An extended stretch of protein chain is an awkward thing to grip. Its backbone offers hydrogen bonds that water already satisfies, and its greasy and charged side chains can sit side by side, so a partner has to make up for the water it displaces while suiting both. That is the problem posed by our site, a patch of strands and loops on a fimbria/pilus periplasmic chaperone from Erwinia aphidicola.

The target sequence: MKHALRITLSSAIVAMLAAPLPARAALALQQTRVIFNGDGTSASLLVNNQNSTAPYLAQGWIEDEAGKKVRRPLLVLPPLQRIEPGASSQVKILALPDVNLLRQDRETLFYLNLREIPPRNGRPNTFNIALQNRIKLFYRPAALKAPLGELASPWLSQLTLEKRGDGWRIS

The starting design, a 75-residue minibinder: MRRFKKGASASPLYDDPDVDYAKIYLDENNELLADLYDKNGKLLASKVPIEIEDYDKVKDLLLNHPGQIVVVYRS

Co-folded model of the target and the binder:
């Protein structure tokens, strides 16, 4: 049996103390996933500090598909930065030459992590809450970038489209 | 969010002095799991089912913000 799974029936006698739940993360990304196009050497993401009064540190890193933290072939720069209240900043994903060692006939899955580090509250023996965004990061080799954008697939590249008058002909 | 009570109630963070922080997330069945770490960031245990007072609130927070992880740590 793994650890206990049921909600405790505890009454007011057994009270669990918790920090208040934040309504949302202070550091916000606009994306729920990232496509890194292999025809370039970097990608930039915007990070916004939605807290209007407090600075937050943004800690970024990449994991491979197995969830292991890696620094190659993709790297987050800067790995740590301060973002002032209400400000936005950039997080850059850099492709190292090692991306050429990845399979070039399929996408490779990574995970981008961005964890907020709140300012210290100065109170000892308390628990703190931070939110971490963990989103899928796909490395897309240049060979897979189809002319029709993200909806295109290798199968579509095997079809010929020809513009004829106001229409299209597939051959 | 999880509340921790000294001495009386058990929790992954409270019951094991080697645990410094926990990452709380949803599994594929939308149930809460925790990964537990020491102060050096070493993974001590993974996919630990959790008991918390505000289970449904944490679950709803994570369901409304896919890709977020709640980190609970000692000050």
């Amino acid at each position: 049996m793994k650890h206990a799974l049921r909600i405790t029936l505890s009454s007011a006698i057994v009270a669990m103390l918790a920090a208040p739940l934040p309504a949302r993360a202070a550091l916000a990304l606009q994306q729920t996933r990232v496509i890194f196009n292999g025809d370039g050497t970097s990608a930039s993401l915007l990070v916004n500090n939605q807290n209007s009064t407090a600075p937050y540190l943004a800690q970024g890193w990449i994991e491979d598909e197995a969830g292991k933290k890696v620094r190659r072939p993709l790297l987050v720069l800067p790995p740590l930065q301060r973002i002032e209240p209400g400000a936005s900043s950039q997080v850059k994903i850099l492709a190292l030459p090692d991306v050429n060692l990845l399979r070039q006939d399929r996408e490779t899955l990574f995970y981008l992590n961005l964890r907020e580090i709140p300012p210290r509250n100065g109170r000892p023996n308390t628990f703190n809450i931070a939110l971490q965004n963990r989103i899928k990061l796909f490395y897309r080799p240049a060979a897979l970038k189809a002319p029709l954008g993200e909806l295109a697939s290798p199968w579509l590249s095997q079809l010929t489209l020809e513009k004829r008058g106001d229409g299209w002909r597939i051959s | 969010m999880r509340r921790f009570k000294k001495g009386a109630s058990a929790s992954p963070l409270y019951d094991d002095p080697d645990v410094d922080y926990a990452k709380i997330y949803l599994d594929e069945n939308n149930e809460l799991l925790a990964d537990l770490y020491d102060k050096n960031g070493k993974l001590l245990a993974s996919k630990v089912p959790i008991e918390i007072e505000d289970y449904d609130k944490v679950k709803d927070l994570l369901l409304n913000h896919p890709g977020q992880i709640v980190v609970v740590y000692r000050s």

Every structure and outcome here is computed, so read them as plausible predictions that no experiment has checked. Each mutant is built on the working design, the best so far, and compared with it. At the outset, the binder has no reliably modelled position on the target.

## Mutant 1: R3H and I69V

Against the starting design, R3H and I69V are predicted to leave a poorer binder. One swap replaces a loop arginine and the other trims a side chain on the binder's fourth strand. Neither version docks convincingly, so contacts cannot explain the decline, and the start stays.

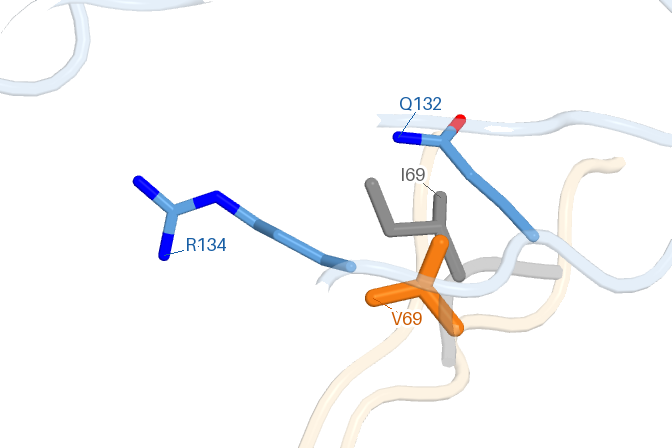
I69V near the target's Gln132 and Arg134, with the old side chain gray, the new one orange and target residues blue. The close-ups each come from a single predicted structure, whose polar contacts are dashed; some don't hold up in repeat predictions, and the text doesn't count them.

## Mutant 2: L61M

L61M, in the binder's first helix, is predicted to have little influence on binding. Methionine is a more flexible hydrophobic residue than leucine, but the binder's placement remains uncertain. The swap is not kept.

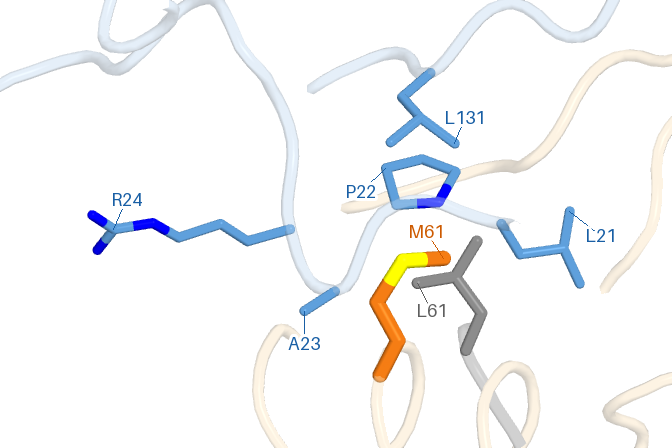
L61M with the target's Leu21, Pro22, Ala23, Arg24 and Leu131.

## Mutant 3: I69Y and Y73Q

The binder with I69Y and Y73Q is expected to underperform the working design. Its fourth strand gains an aromatic ring at one position and loses one at another. With still no dependable complex to inspect, the cause is unclear, and both swaps are dropped.

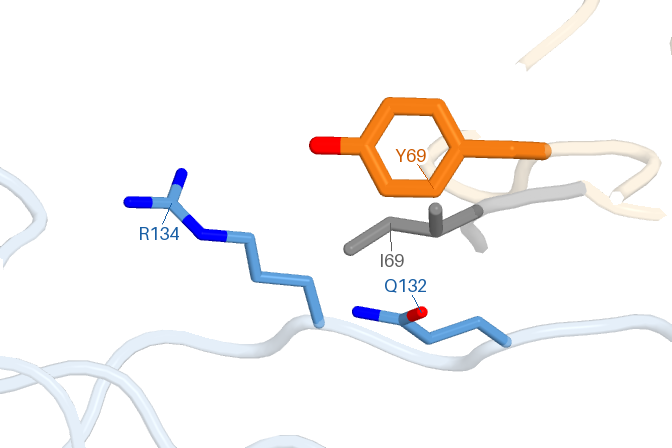
I69Y beside the target's Gln132 and Arg134.

## Mutant 4: K23E

K23E is predicted to make a better binder. A credible complex now appears, in which Glu23, on the binder's second strand, forms a salt bridge with the target's Arg115. Lysine would likely be repelled by that arginine, so reversing the charge plausibly helps the binder settle. This becomes the working design.

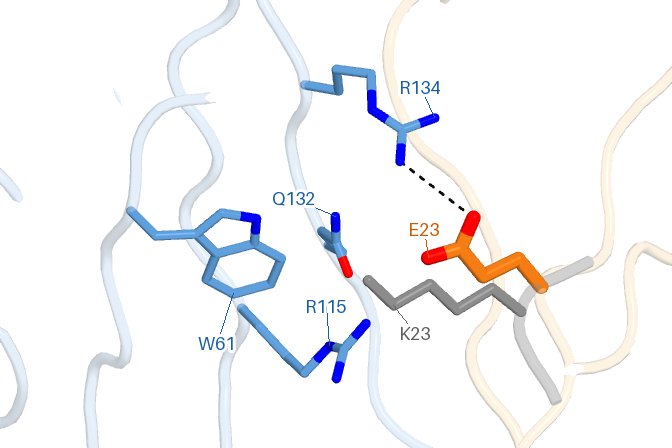
K23E with the target's Trp61, Arg115, Gln132 and Arg134.

## Mutant 5: L13M, A22T and V71E

Together, L13M, A22T and V71E strongly disfavor binding in the model. The binder loses its defined placement altogether. Its Leu13 and Ala22 had no stable target contacts, whereas Val71, on the fourth strand, lay against the target's Arg115 and Ala130 and shared a backbone hydrogen bond with the latter.

Glutamate might seem a good match for arginine, but it is costly to bury and less suited to a strand than valine. That makes V71E the main suspect, though it is not tested alone. None is kept.

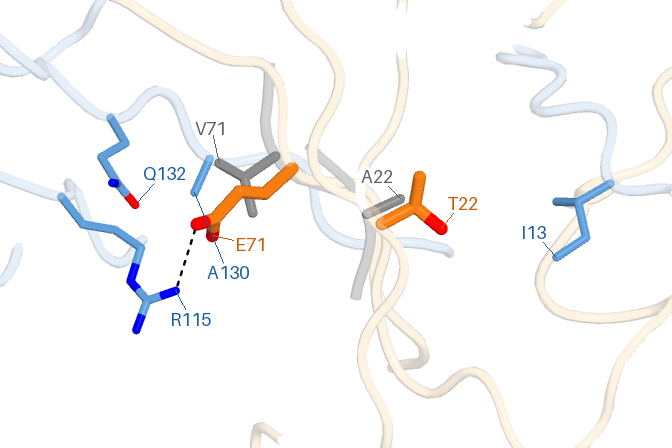
V71E and A22T with the target's Ile13, Arg115, Ala130 and Gln132.

## Mutant 6: A10M and S75Q

The binder with A10M and S75Q is predicted to outbind the working design. At the binder's tip, Ser75 hydrogen-bonded to the backbone of the target's Arg123 and Thr126. The longer Gln75 keeps the backbone pairing with Thr126, hydrogen-bonds to Asn121 and rests against Asn128, a sensible use of an amide in polar surroundings.

Position 10, on the first strand, makes no lasting contact either way. The binder also shifts, bringing its Tyr73 onto the target's Ile129 and its Val72 off Leu17. Both swaps carry forward, with the credit undivided.

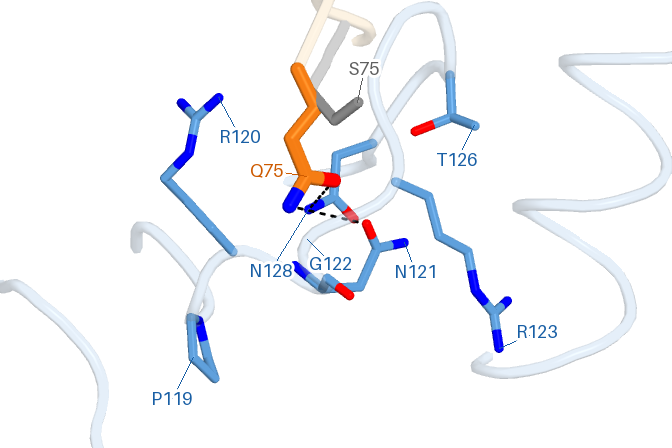
S75Q among the target's Arg120, Asn121, Arg123, Thr126 and Asn128.

## Mutant 7: E23D and V72F

E23D and V72F are predicted to leave a poorer binder. The binder's shorter Asp23 still pairs with the target's Arg115, and Phe72 reaches Ile129 as well as the Phe127 that valine touched. However, the binder moves and its Tyr73 loses Ile129. The bulky ring or the shorter acid may force a less comfortable fit. Both are discarded.

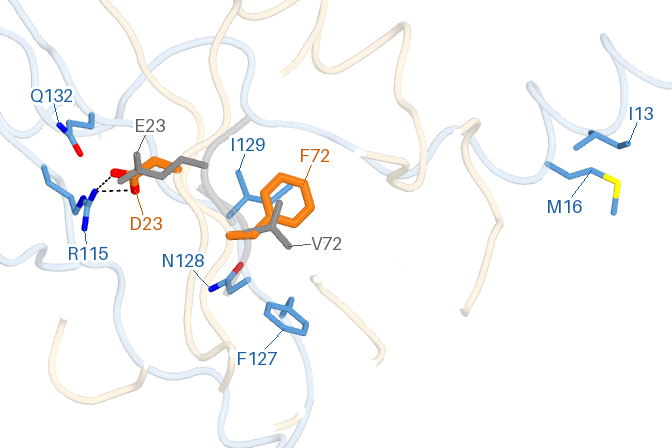
V72F and E23D with the target's Arg115, Phe127 and Ile129.

## Mutant 8: M1Q and Y73M

In the model, M1Q and Y73M favor binding. The contacts do not say why. The binder's first residue stays clear of the target, and Met73 keeps tyrosine's backbone bond and contact with the target's Asn128 while giving up Ile129 and Ala130. As the complex adjusts, the binder's Gln75 also loses its hydrogen bond to Asn121. Both swaps join the working design.

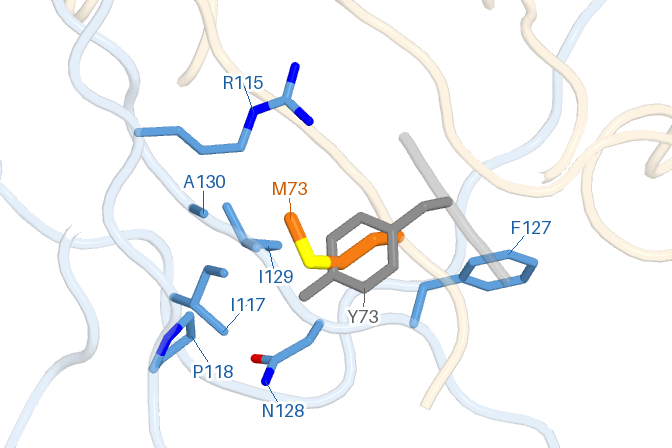
Y73M with the target's Arg115, Ile117, Asn128, Ile129 and Ala130.

## Mutant 9: E23D and Q75K

The binder with E23D and Q75K is expected to fall far short of the working design. Its Asp23 again holds the salt bridge. Lys75 keeps the backbone pairing with the target's Thr126, but the complex shifts and Gln75's bond and contact with Arg120 disappear.

A positive charge may be unwelcome beside a target loop carrying Arg120 and Arg123. Still, E23D has now appeared in two losing mutants and could share the blame. Neither swap stays.

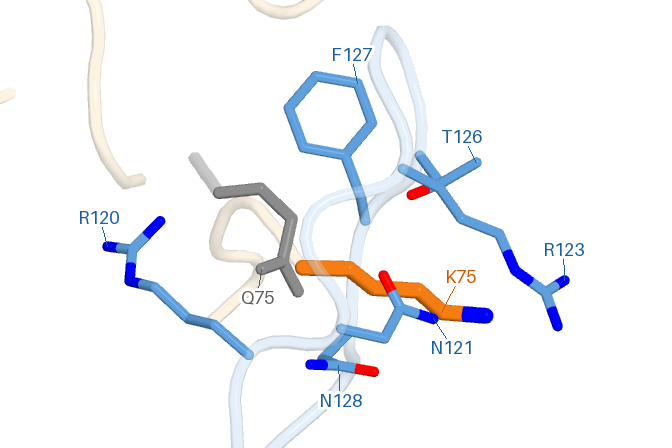
Q75K with the target's Arg120, Asn121, Arg123, Thr126 and Asn128.

## Mutant 10: V72L

V72L is predicted to give a better binder. Leucine extends from the fourth strand to both Phe127 and Ile129 of the target, where valine reached only Phe127. Phenylalanine touched both too, so leucine may offer that reach in a shape that is easier to accommodate.

In the adjusted complex, the binder's Phe4 meets the target's Ala12, Ser9 pairs with the Ala12 backbone, and Met10 lies against Val14. Its Met73 and Gln75 give up some packing. The swap is kept.

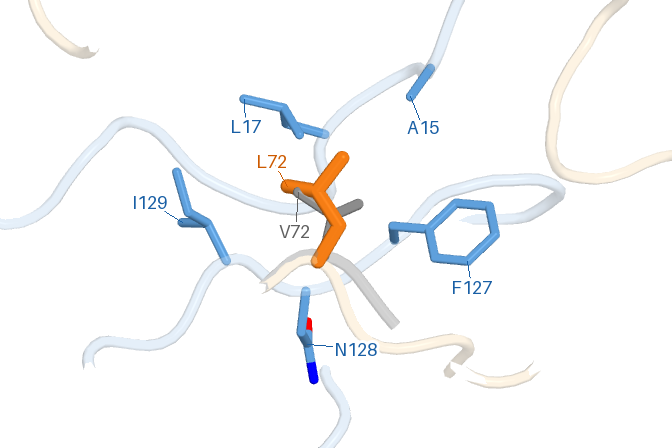
V72L with the target's Ala15, Leu17, Phe127 and Ile129.

## Mutant 11: S46G and I52K

S46G and I52K, both in binder loops, are predicted to disfavor binding. Position 46 has no regular target contact, but Ile52 sat against the target's Ala15, and Lys52 finds no partner. The binder shifts, gaining some packing at Gln75 but losing the new contacts of Phe4, Ser9 and Met10. Trading a hydrophobic contact for a charge is the likelier cause, though glycine could also loosen the loop. Both are dropped.

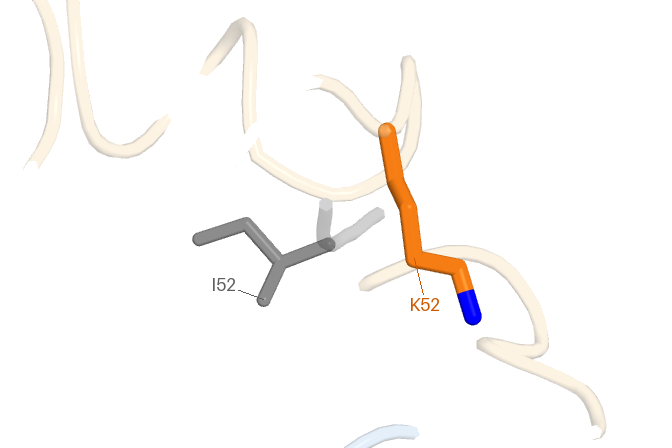
I52K, with the old binder overlaid on the new pose and no target residue near enough to draw.

## Mutant 12: R2Y, S11K and L32I

The binder with R2Y, S11K and L32I is predicted to outbind the working design. Positions 2 and 32 have no persistent target contacts, and Lys11, on the first strand, makes the same backbone bonds to the target's Ala12 and Val14 as serine did.

The differences lie elsewhere. The binder's Ile52 gains the target's Leu17, while Glu53 pairs with the Ala15 backbone and touches Met16. Its Leu36 and Pro49 lose Ile13, and the Glu23 salt bridge goes, so that bridge appears dispensable by now. No single swap accounts for the gain, and all three carry forward.

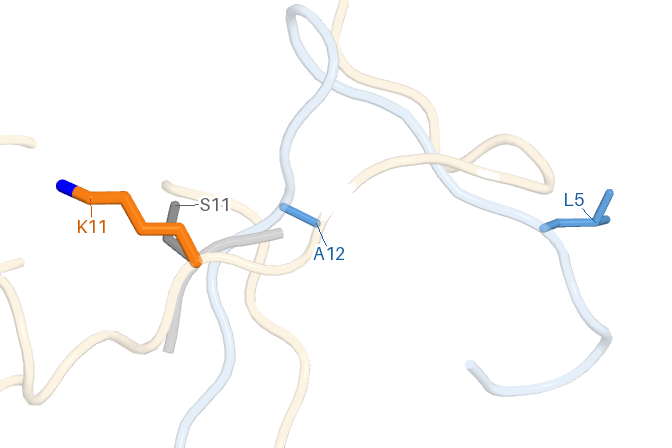
S11K with the target's Leu5 and Ala12.

## Mutant 13: G67N

G67N is predicted to leave binding essentially unchanged. Neither residue at this binder loop position engages the target, which fits the result. The working design keeps glycine.

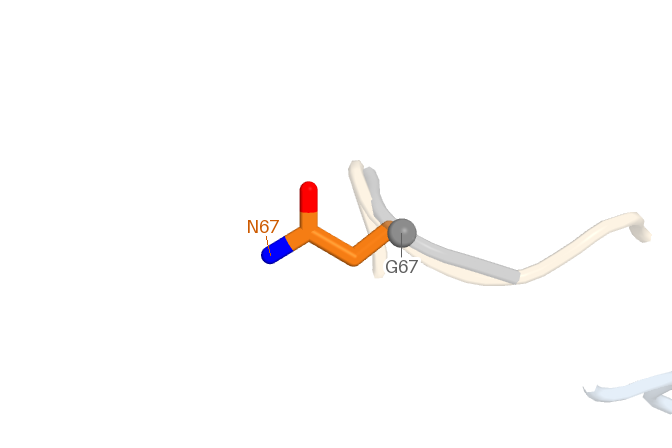
G67N, with no target residue close enough to show.

## Mutant 14: N29K, G67N and V70I

Combined, N29K, G67N and V70I disfavor binding in the model. The binder's Lys29 makes no contact, Asn67 now pairs with the target's Arg134 backbone and touches Ile135, and Ile70 adds Ile129 to valine's contact with Leu131.

The shifted binder also restores the Glu23 salt bridge and brings Tyr2 onto the target's Leu17 and Leu21. But its Lys11 loses the bond to Ala12, Tyr14 leaves Thr126 and Glu51 leaves Val14. Those losses may outweigh the gains, and the swaps are set aside.

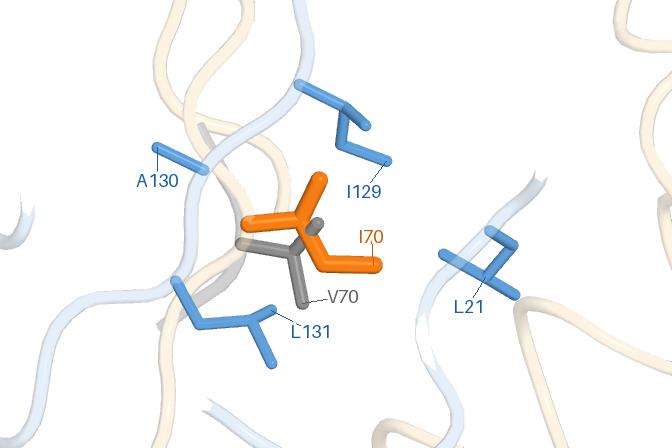
V70I with the target's Leu21, Ile129, Ala130 and Leu131.

## Mutant 15: L61F

The binder with L61F is expected to roughly match the working design. Leu61 touched the target's Ile129, and the larger ring adds Leu21, Pro22 and Leu131. Meanwhile its helix neighbors Lys57 and Val58 lose Leu21 and Ile129 respectively, and the binder's Glu53 loses a salt bridge to Arg123, though Leu36 regains Ile13. The ring seems mostly to redistribute contacts, and leucine stays.

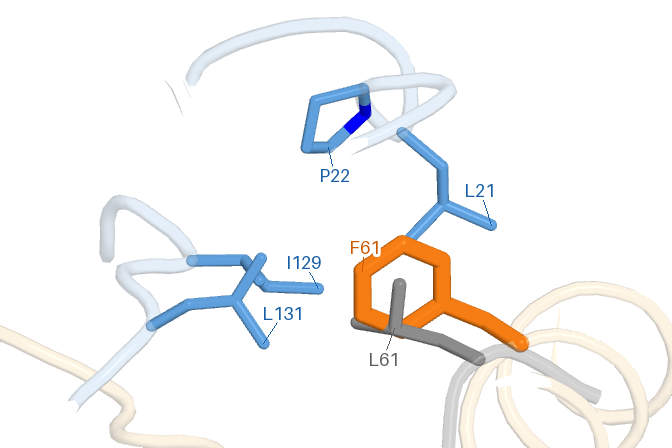
L61F against the target's Leu21, Pro22, Ile129 and Leu131.

## Mutant 16: M73H and Q75D

M73H and Q75D are predicted to leave a much poorer binder. By now the binder's Met73 nestles against the target's Arg115, Ile117, Asn128 and Ala130, and His73 retains only the backbone bond to Asn128. Asp75 still hydrogen-bonds extensively to the target's loop, though it loses glutamine's contact with Ala18.

The binder moves, and its Met10 and Lys11 lose their hold on the target's Ala12 to Val14 stretch. Lost packing at position 73 is a plausible cause, but the swaps are not separated. Both are rejected.

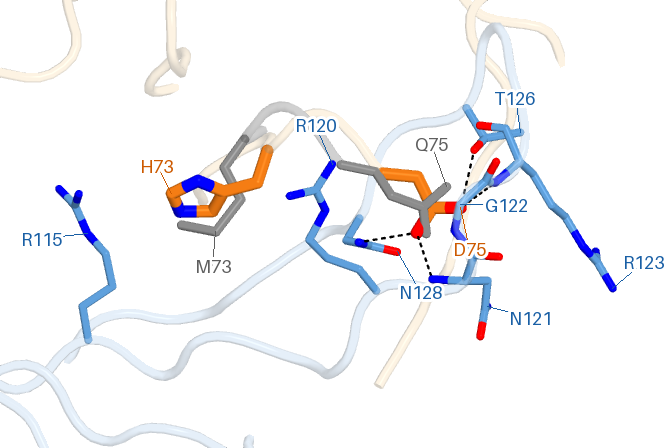
Q75D and M73H with the target's Arg115, Arg120, Asn121, Arg123, Thr126 and Asn128.

## Mutant 17: R3N, K6L and L61F

R3N, K6L and L61F together are predicted to disfavor binding. The binder's Arg3 only grazed the target's Thr8, and neither Asn3 nor Leu6 holds a contact. In the shifted complex, Phe61 touches Leu131 instead of Ile129, the binder's Tyr14 loses Thr126, and Glu53 loses Met16 and Arg123. Since L61F alone was neutral, the loop swaps or the combination are implicated. None is kept.

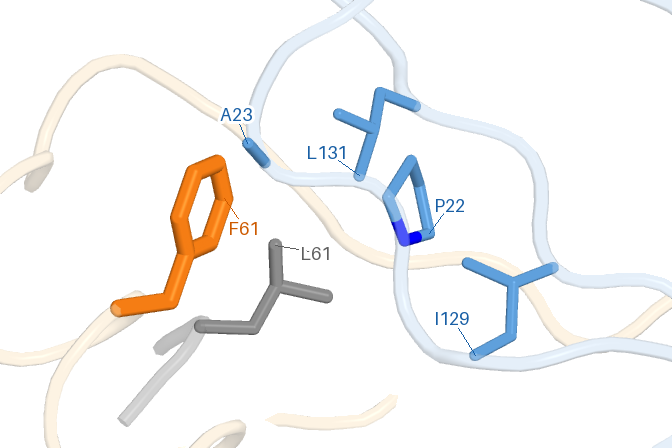
L61F with the target's Pro22, Ala23, Ile129 and Leu131.

## The final design

The best overall is mutant 12, carrying M1Q, R2Y, A10M, S11K, K23E, L32I, V72L, Y73M and S75Q. It is predicted to bind far better than the start, with a confidently modelled interface.

Its sequence: QYRFKKGASMKPLYDDPDVDYAEIYLDENNEILADLYDKNGKLLASKVPIEIEDYDKVKDLLLNHPGQIVVLMRQ

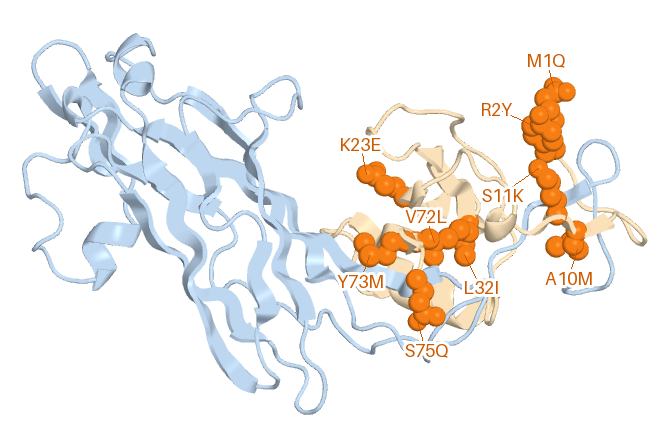
The final complex, with the target pale blue, the binder pale orange and side chains that differ from the start as orange spheres.

## What this target wants

The predictions favor backbone pairing along two stretches of the target. Binder residues 69, 71, 73 and 75 follow the target from Gln132 to Thr126, while residues 9, 11, 13, 51 and 53 hydrogen-bond to Ala12 through Ala15. Several losing mutants weaken the hold on this second stretch.

Around that frame, they favor medium-sized hydrophobic side chains. The binder's Leu72 covers the target's Phe127 and Ile129, Val70 meets Leu131, and Val71 and Met73 lie against Arg115. Its Ile52, Val58 and Leu61 add cover for the target's Leu17, Leu21 and Ile129. A neutral glutamine at binder position 75 suits the polar loop. Glutamate is preferred to lysine at 23, although its early salt bridge is absent from the final model, where the binder's Glu53 pairs with the target's Arg123.

The predictions argue against charges at binder positions 52, 71 and 75, histidine at 73 and aspartate at 23, with the caveat that each was tested only alongside other swaps. They also give no reason to add bulk for its own sake, since larger side chains at 61, 70 and 72 can touch more of the target without improving predicted binding.